The starting design is a 122-residue nanobody (VHH) directed at a methylated-DNA--[protein]-cysteine S-methyltransferase from Alphaproteobacteria. It sits against a helical face of the target and the neighboring loops and strands, mainly through CDR2 and CDR3. All structures and binding outcomes described here are predictions from computed models of the interface, not measurements.

Target sequence: MNTIYNNTCIVKTKIGNFLIEIKNNKISKIFPTNTNETLPVKVAVFRLVKKEINFFLEGKITDFSFSTLLEGTNFQKKVWAIIKKIKYGKTSSYLDIANKINSSPRAVGRACSKNKCLFIVPCHRVIYSNGSIGEYVLGNNIKRYLLKMEKN

Starting design: QVQLVESGGGLVQAGGSLRLSCAASGLTISTYTMGWFRQAPGKEREFVAAITRHGVTAYADSVKGRFTISRDNSKNTQYLQMNSLKPEDTAVYYCAAGKGFLGVDVGDYDYWGQGTQVTVSS

Predicted structure:
Amino acid sequence: MNTIYNNTCIVKTKIGNFLIEIKNNKISKIFPTNTNETLPVKVAVFRLVKKEINFFLEGKITDFSFSTLLEGTNFQKKVWAIIKKIKYGKTSSYLDIANKINSSPRAVGRACSKNKCLFIVPCHRVIYSNGSIGEYVLGNNIKRYLLKMEKN
Amino acid sequence: QVQLVESGGGLVQAGGSLRLSCAASGLTISTYTMGWFRQAPGKEREFVAAITRHGVTAYADSVKGRFTISRDNSKNTQYLQMNSLKPEDTAVYYCAAGKGFLGVDVGDYDYWGQGTQVTVSS
Repeated sequence: MNTIYNNTCIVKTKIGNFLIEIKNNKISKIFPTNTNETLPVKVAVFRLVKKEINFFLEGKITDFSFSTLLEGTNFQKKVWAIIKKIKYGKTSSYLDIANKINSSPRAVGRACSKNKCLFIVPCHRVIYSNGSIGEYVLGNNIKRYLLKMEKN
Repeated sequence: QVQLVESGGGLVQAGGSLRLSCAASGLTISTYTMGWFRQAPGKEREFVAAITRHGVTAYADSVKGRFTISRDNSKNTQYLQMNSLKPEDTAVYYCAAGKGFLGVDVGDYDYWGQGTQVTVSS
């Protein structure tokens, strides 16, 4: 009845294929892959995840219904917890996040590059204090797309 | 305190339709994933349908195309429209609410109704 659920699936989105990993009934990865989608997506949980990711990428929803299990160092988890609080359509700087945890912008940037749970941990919303966008796991074109989409 | 109260169950001929309702009190359904489960005698409770707080729905394969989950946030009530009913749909149907993972597993739900009997005769 209270089953611990662990599974993976690859889902196709408008911006590429993503590995979705579930550990202990929580999303632990949303991460890019070159591997083909595991279609048809027969498990209802992955259909819901795929639909919400696509709705997000289409600008139809602003957050997700899913719980996450974020695995990383204590520092990484502190950074990701702050990033999760950045609201849709808003941004924070690497410097502002670093100040909240008595760290450096460079260390915050490294934690962003290790984000394994894209979109739900919205590292695309972290930019430089001067307004330049910085780097992104999926590349700068996708970061610009996401930032522009969320402004509308 | 949270209450989920199902209604609309009953006896129906195969091929017929029923609409189940689940009125919620003590919680606001728009902030929850809402679900329907069913249990036939001697079987485990099984997933039927869920609707996330963003309105994204999922269905068990056995009911897809025949059942529709929906909600009316102003009435704090969710619904299950059941069309083209079959004898194998006979079960007690339970309303559930949760903020856990995705709403397709019993363990994802924190609150449960008492259930309403649906009986489909041939």

Numbering is sequential along each chain and follows no antibody scheme. In the binder's CDR2, T52 hydrogen-bonds to target E52, R53 forms a salt bridge with target D63, and H54 hydrogen-bonds to the same aspartate. Binder V56 and A58 lie along the helix, which also receives backbone hydrogen bonds from binder T57 and Y59. Framework D61 pairs with target R47, although the binder's like-charged K64 is close by. In CDR3, F101, L102 and V104 gather around target V45, and V106 reaches target M1. Each candidate is made from the current lead, initially this design, and compared with it.

The G100S mutation in CDR3 is predicted to spare affinity for the target. The glycine only grazes target S65, and the serine makes similarly marginal contact with target S67. Binder R53 gains contact with S65, but the new hydroxyl finds no hydrogen-bonding partner on the target. The lead is unchanged.

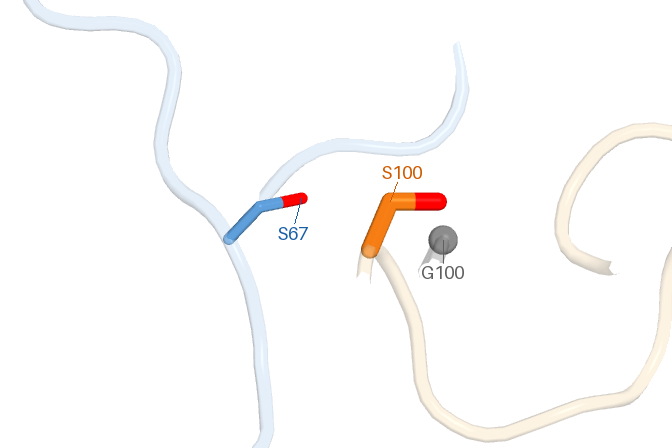
G100S beside target S67, with the old side chain in gray, the new one in orange and target residues in blue. Throughout, dashed lines are the polar contacts of just the one model drawn; the text counts only contacts that most of the models share.

As far as predicted binding goes, V106L is neutral. Both side chains at this CDR3 position rest against target M1, and binder L102 adds a contact with target L48. The longer hydrophobic side chain appears to do the same job as valine, and it is not carried forward.

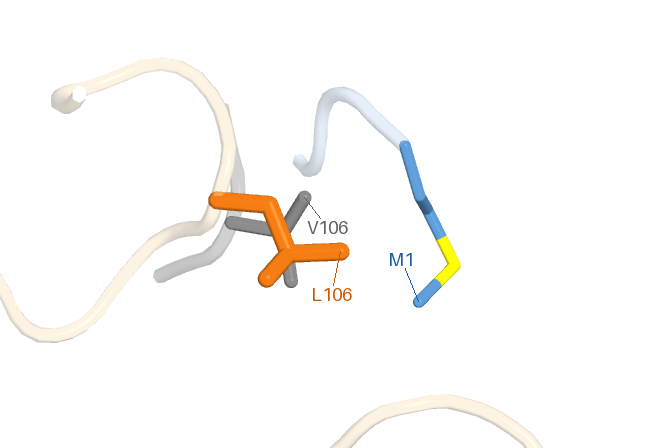
V106L beside target M1.

The modelled interaction between the target and the R53S variant suffers severely. In the lead, this CDR2 arginine forms the salt bridge with target D63 and hydrogen-bonds to the backbone of target F64. With serine, the nanobody can no longer be placed reliably on the target. Serine has neither the charge nor the reach of arginine, which suggests that these loop contacts help anchor the binder. R53 stays.

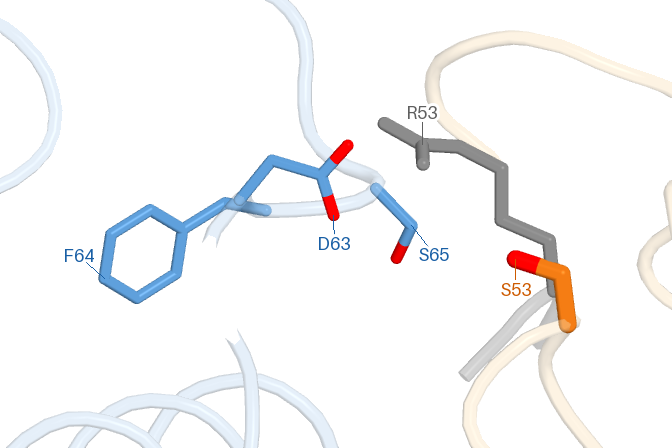
R53S with target D63, F64 and S65.

Following V104T/D108A, both in CDR3, the complex shows improved predicted binding. V104 lies against target V45, whereas the similarly sized but more polar threonine lies against A44. D108 has no persistent target contact, and the alanine only brushes target N25. Contact with target S65 also passes from binder T52 to R53. A shift along the helix or the removal of an unpaired charge could help, but neither mutation is tested alone, so the credit belongs to the pair. This candidate becomes the lead.

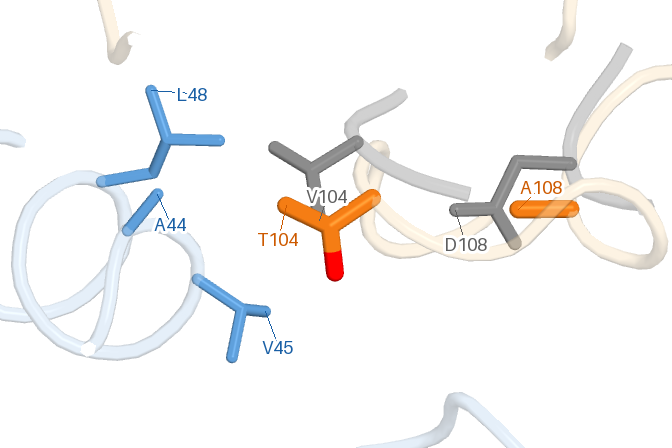
V104T/D108A with target A44, V45 and L48.

The T52K/Y59T mutations in CDR2 are predicted to compromise affinity severely. In the current lead, T52 nestles against target E52 and hydrogen-bonds to it, while Y59 only skims target A44. The variant yields no dependable binding mode. Lysine might seem a natural partner for glutamate, but its long side chain may not fit where threonine does. This candidate cannot separate that effect from the change at position 59, and both mutations are dropped.

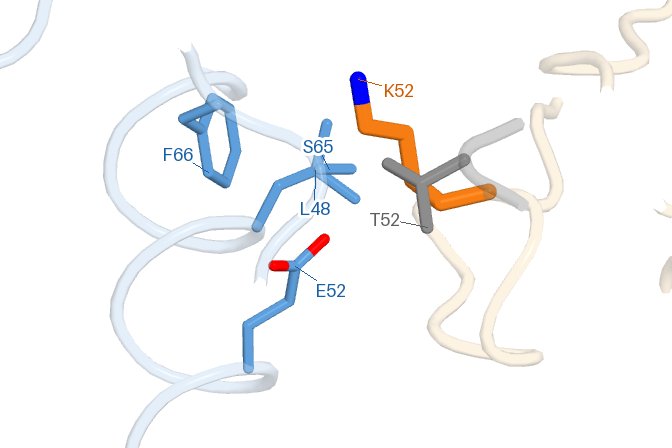
T52K with target L48, E52, S65 and F66.

For predicted binding, D105Q is strongly detrimental. The CDR3 aspartate sits against target N25, and with glutamine the model settles on no convincing arrangement of the complex. The mutation both lengthens the side chain and removes its charge. Either could disturb the fit or the shape of CDR3, although the single contact does not explain so large a loss. D105 is retained.

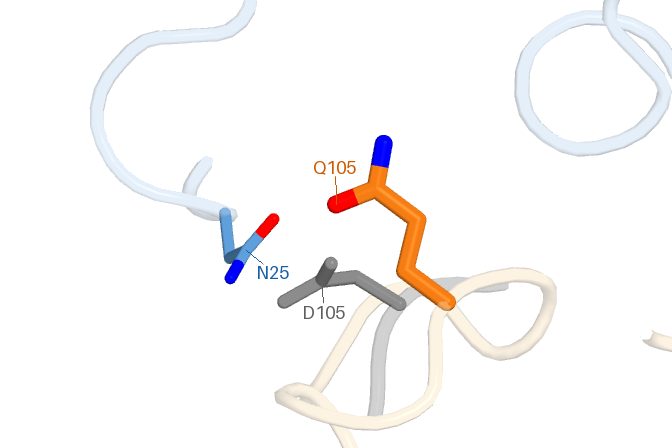
D105Q beside target N25.

The computed interaction between the target and the G103S variant suffers. This CDR3 glycine makes no lasting target contact, and serine comes only lightly against target N25 and V45. Binder T52 regains its contact with target S65, and Y59 recovers its backbone hydrogen bond to target R47, so the contacts do not account for the decline. Glycine may allow a loop conformation that is less accessible to serine. The lead stands.

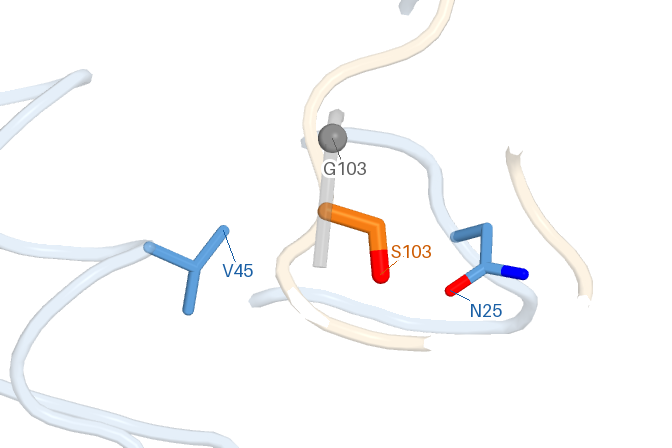
G103S with target N25 and V45.

Following T57S in CDR2, the complex is predicted to bind better. Both residues hydrogen-bond to target K51 through the backbone, so removing the methyl group costs no contact. The backbone bond from binder Y59 to target R47 also returns. Serine may let this segment settle more easily along the helix, though the same bond appears with G103S and is not a sufficient explanation. T57S joins V104T/D108A in the lead.

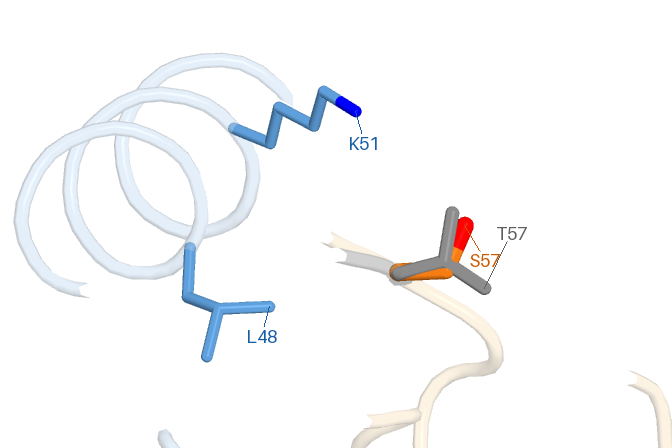
T57S with target L48 and K51.

The T52Q mutation sharply compromises predicted affinity. In the current lead, the threonine hydrogen-bonds to target E52 and fits against both E52 and S65. Glutamine can also form hydrogen bonds, yet the variant has no well-defined position on the target. Together with the earlier lysine-containing candidate, this suggests that the space between the target's helix and loop suits a short polar side chain and excludes long ones. T52 stays.

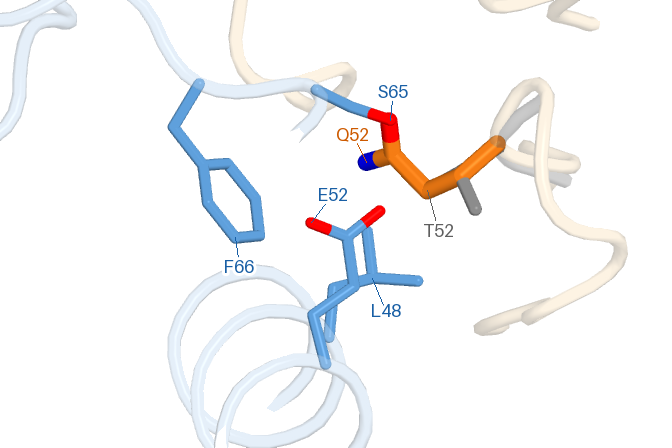
T52Q with target L48, E52, S65 and F66.

In terms of modelled binding, S57W is detrimental. The backbone hydrogen bond to target K51 survives, and binder F101 gains contact with target N25, but the large indole ring adds no target contact of its own. Its bulk may be awkward in this lead, although no lost contact explains the result. The serine is kept.

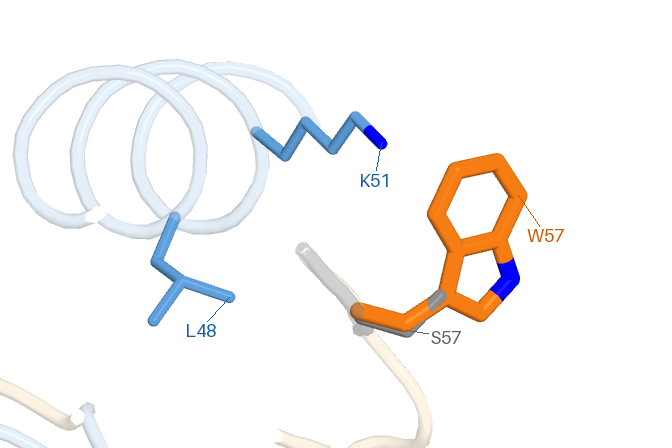
S57W with target L48 and K51.

The predicted interaction between the target and the Y59A variant benefits. Alanine preserves the backbone hydrogen bond that tyrosine makes to target R47, so the aromatic ring is unnecessary for that contact. The contacts offer no direct reason for the gain, though a smaller residue may ease the approach of CDR2 to the helix. This tolerance also points to T52K as the likelier cause of the loss with T52K/Y59T. Y59A is carried into the lead.

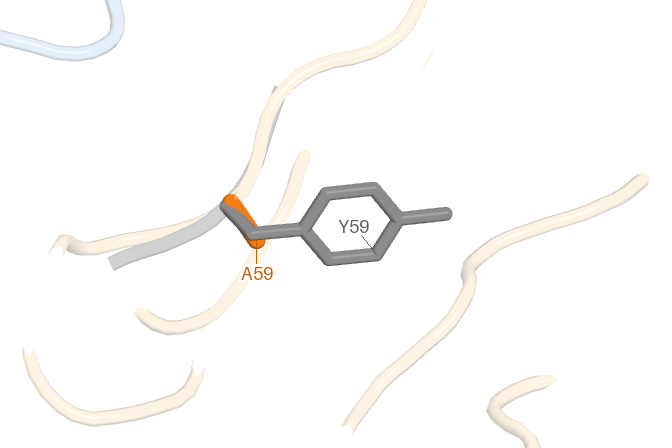
Y59A, with no target residue close enough to be drawn.

Following D105E, the complex shows impaired predicted binding. In the current lead, the aspartate both touches and hydrogen-bonds to target N25. Glutamate gives up these contacts and lies against target Y5 instead. Because the charge is preserved, the added length is the likely problem. Glutamine is equally long and fares badly too, consistent with a need for aspartate's short reach. The lead keeps D105.

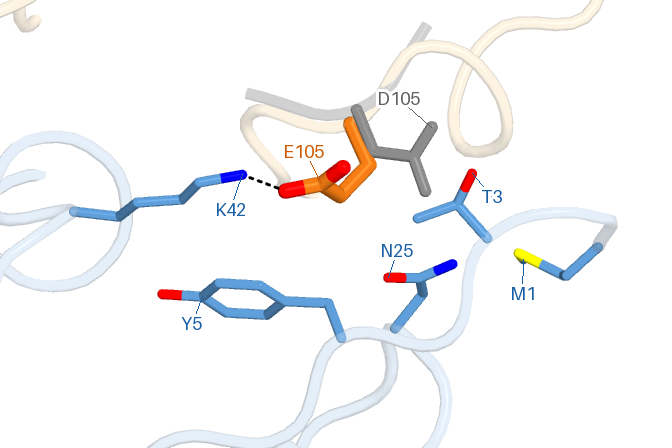
D105E with target M1, T3, Y5, N25 and K42.

The R53I mutation is expected to compromise affinity. Isoleucine keeps the arginine's contact with target S65 but can make neither the salt bridge to D63 nor the side-chain hydrogen bond to the F64 backbone. Binder T52 also loses touch with S65. Unlike the serine variant, this one still has a defined binding mode, but nonpolar contact seems a poor substitute for the charged interaction. It is not adopted.

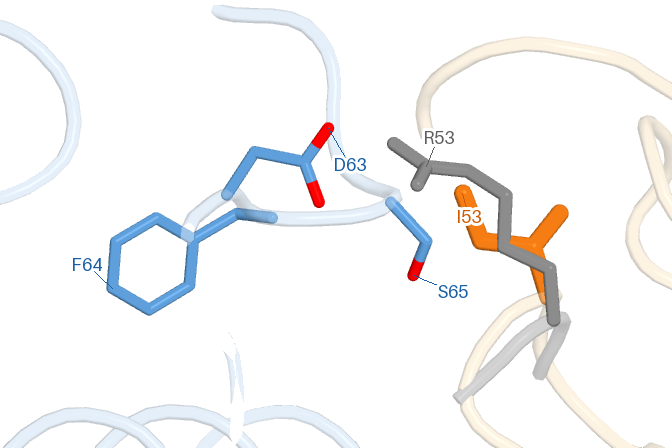
R53I with target D63, F64 and S65.

As far as predicted binding goes, F101L in CDR3 is beneficial. The phenylalanine, which touches several target residues in the starting design, rests only against target K26 in the current lead. Leucine contacts both K26 and N25. A smaller, more flexible hydrophobic side chain may fit this junction of strand and loop better than a flat ring. The candidate becomes the lead.

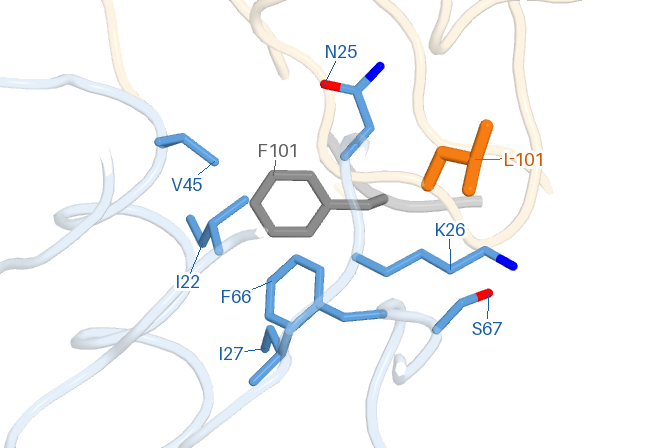
F101L with target I22, N25, K26, I27, V45, F66 and S67.

The modelled interaction between the target and the S57W variant, now built on the lead containing A59 and L101, is essentially unaffected. The backbone bond to target K51 again persists. Binder L101 gains contacts with target I22, I27 and F66, while binder G100 loses its backbone hydrogen bonds to target S67 and L102 loses contact with I22. These changes may offset one another. Since tryptophan is unfavorable in the earlier lead, its effect seems to depend on the surrounding design. S57 remains.

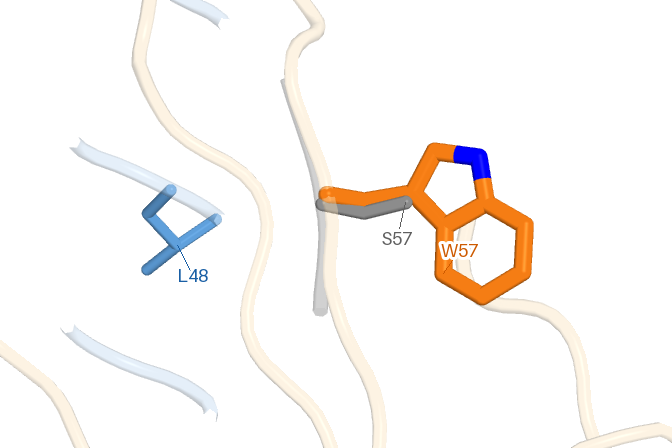
S57W beside target L48.

Following R53H/L101G, predicted binding is impaired. Histidine contacts and hydrogen-bonds to target S65 but loses the arginine's bonds to D63 and F64. Glycine replaces the leucine's close fit against target N25 and K26 with glancing contacts to N25, S65, F66 and S67. Binder L102 also loses its backbone-to-backbone hydrogen bond with N25. Both CDR2 and CDR3 give up interactions, so the decline cannot be assigned to either mutation alone. Neither is kept.

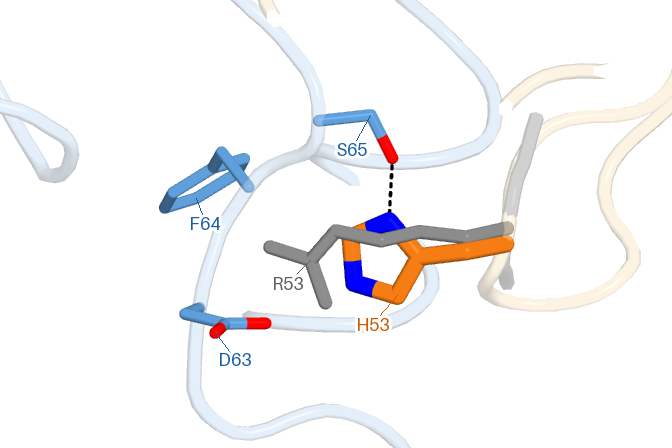
R53H with target D63, F64 and S65.

The S57F mutation is predicted to compromise affinity. Phenylalanine retains the backbone hydrogen bond to target K51 and adds no contact, while binder T52 loses contact with target S65. A ring here may slightly displace CDR2, but the same lead tolerates tryptophan, so size alone does not explain the result. The lead is unchanged.

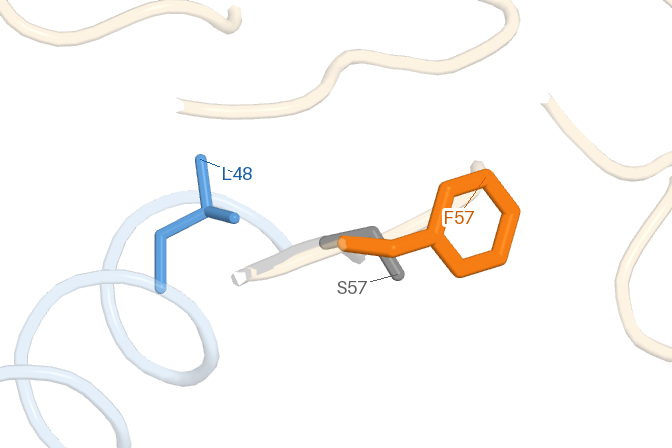
S57F beside target L48.

The best design overall carries T57S/Y59A/F101L/V104T/D108A. Its predicted binding is much better than that of the starting design, and its interface is modelled with confidence.

Final design: QVQLVESGGGLVQAGGSLRLSCAASGLTISTYTMGWFRQAPGKEREFVAAITRHGVSAAADSVKGRFTISRDNSKNTQYLQMNSLKPEDTAVYYCAAGKGLLGTDVGAYDYWGQGTQVTVSS

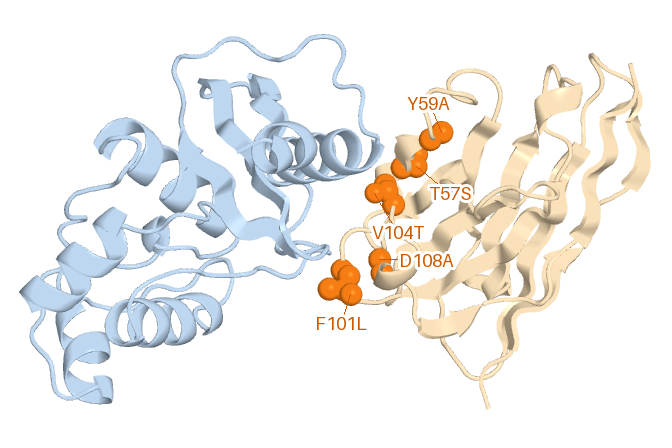
The final complex, with the target in pale blue, the binder in pale orange and the side chains that differ from the start as orange spheres.

Against this target, the predictions favor a precise polar fit in CDR2: a short hydroxyl side chain at binder position 52 for target E52, and arginine at 53 for target D63 and the F64 backbone. Binder H54, V56, A58 and D61 also carry the interface, meeting the target's D63 loop and helix, although no alternatives are tested there. Positions 57 and 59 bond to target K51 and R47 through the backbone and do best with small side chains, serine and alanine.

In CDR3, the predictions favor leucine at 101 against target N25 and K26, glycine at 103, and aspartate at 105 for N25. The unmutated L102 covers the hydrophobic patch of target I22, I27, V45 and F66, while the G100 backbone bonds to target S67. T104, against target A44 and V45, is supported only together with A108. The changes to avoid are longer side chains at 52 or 105, loss of the arginine at 53, serine at 103, and aromatic residues at 57, which are at best neutral in these models.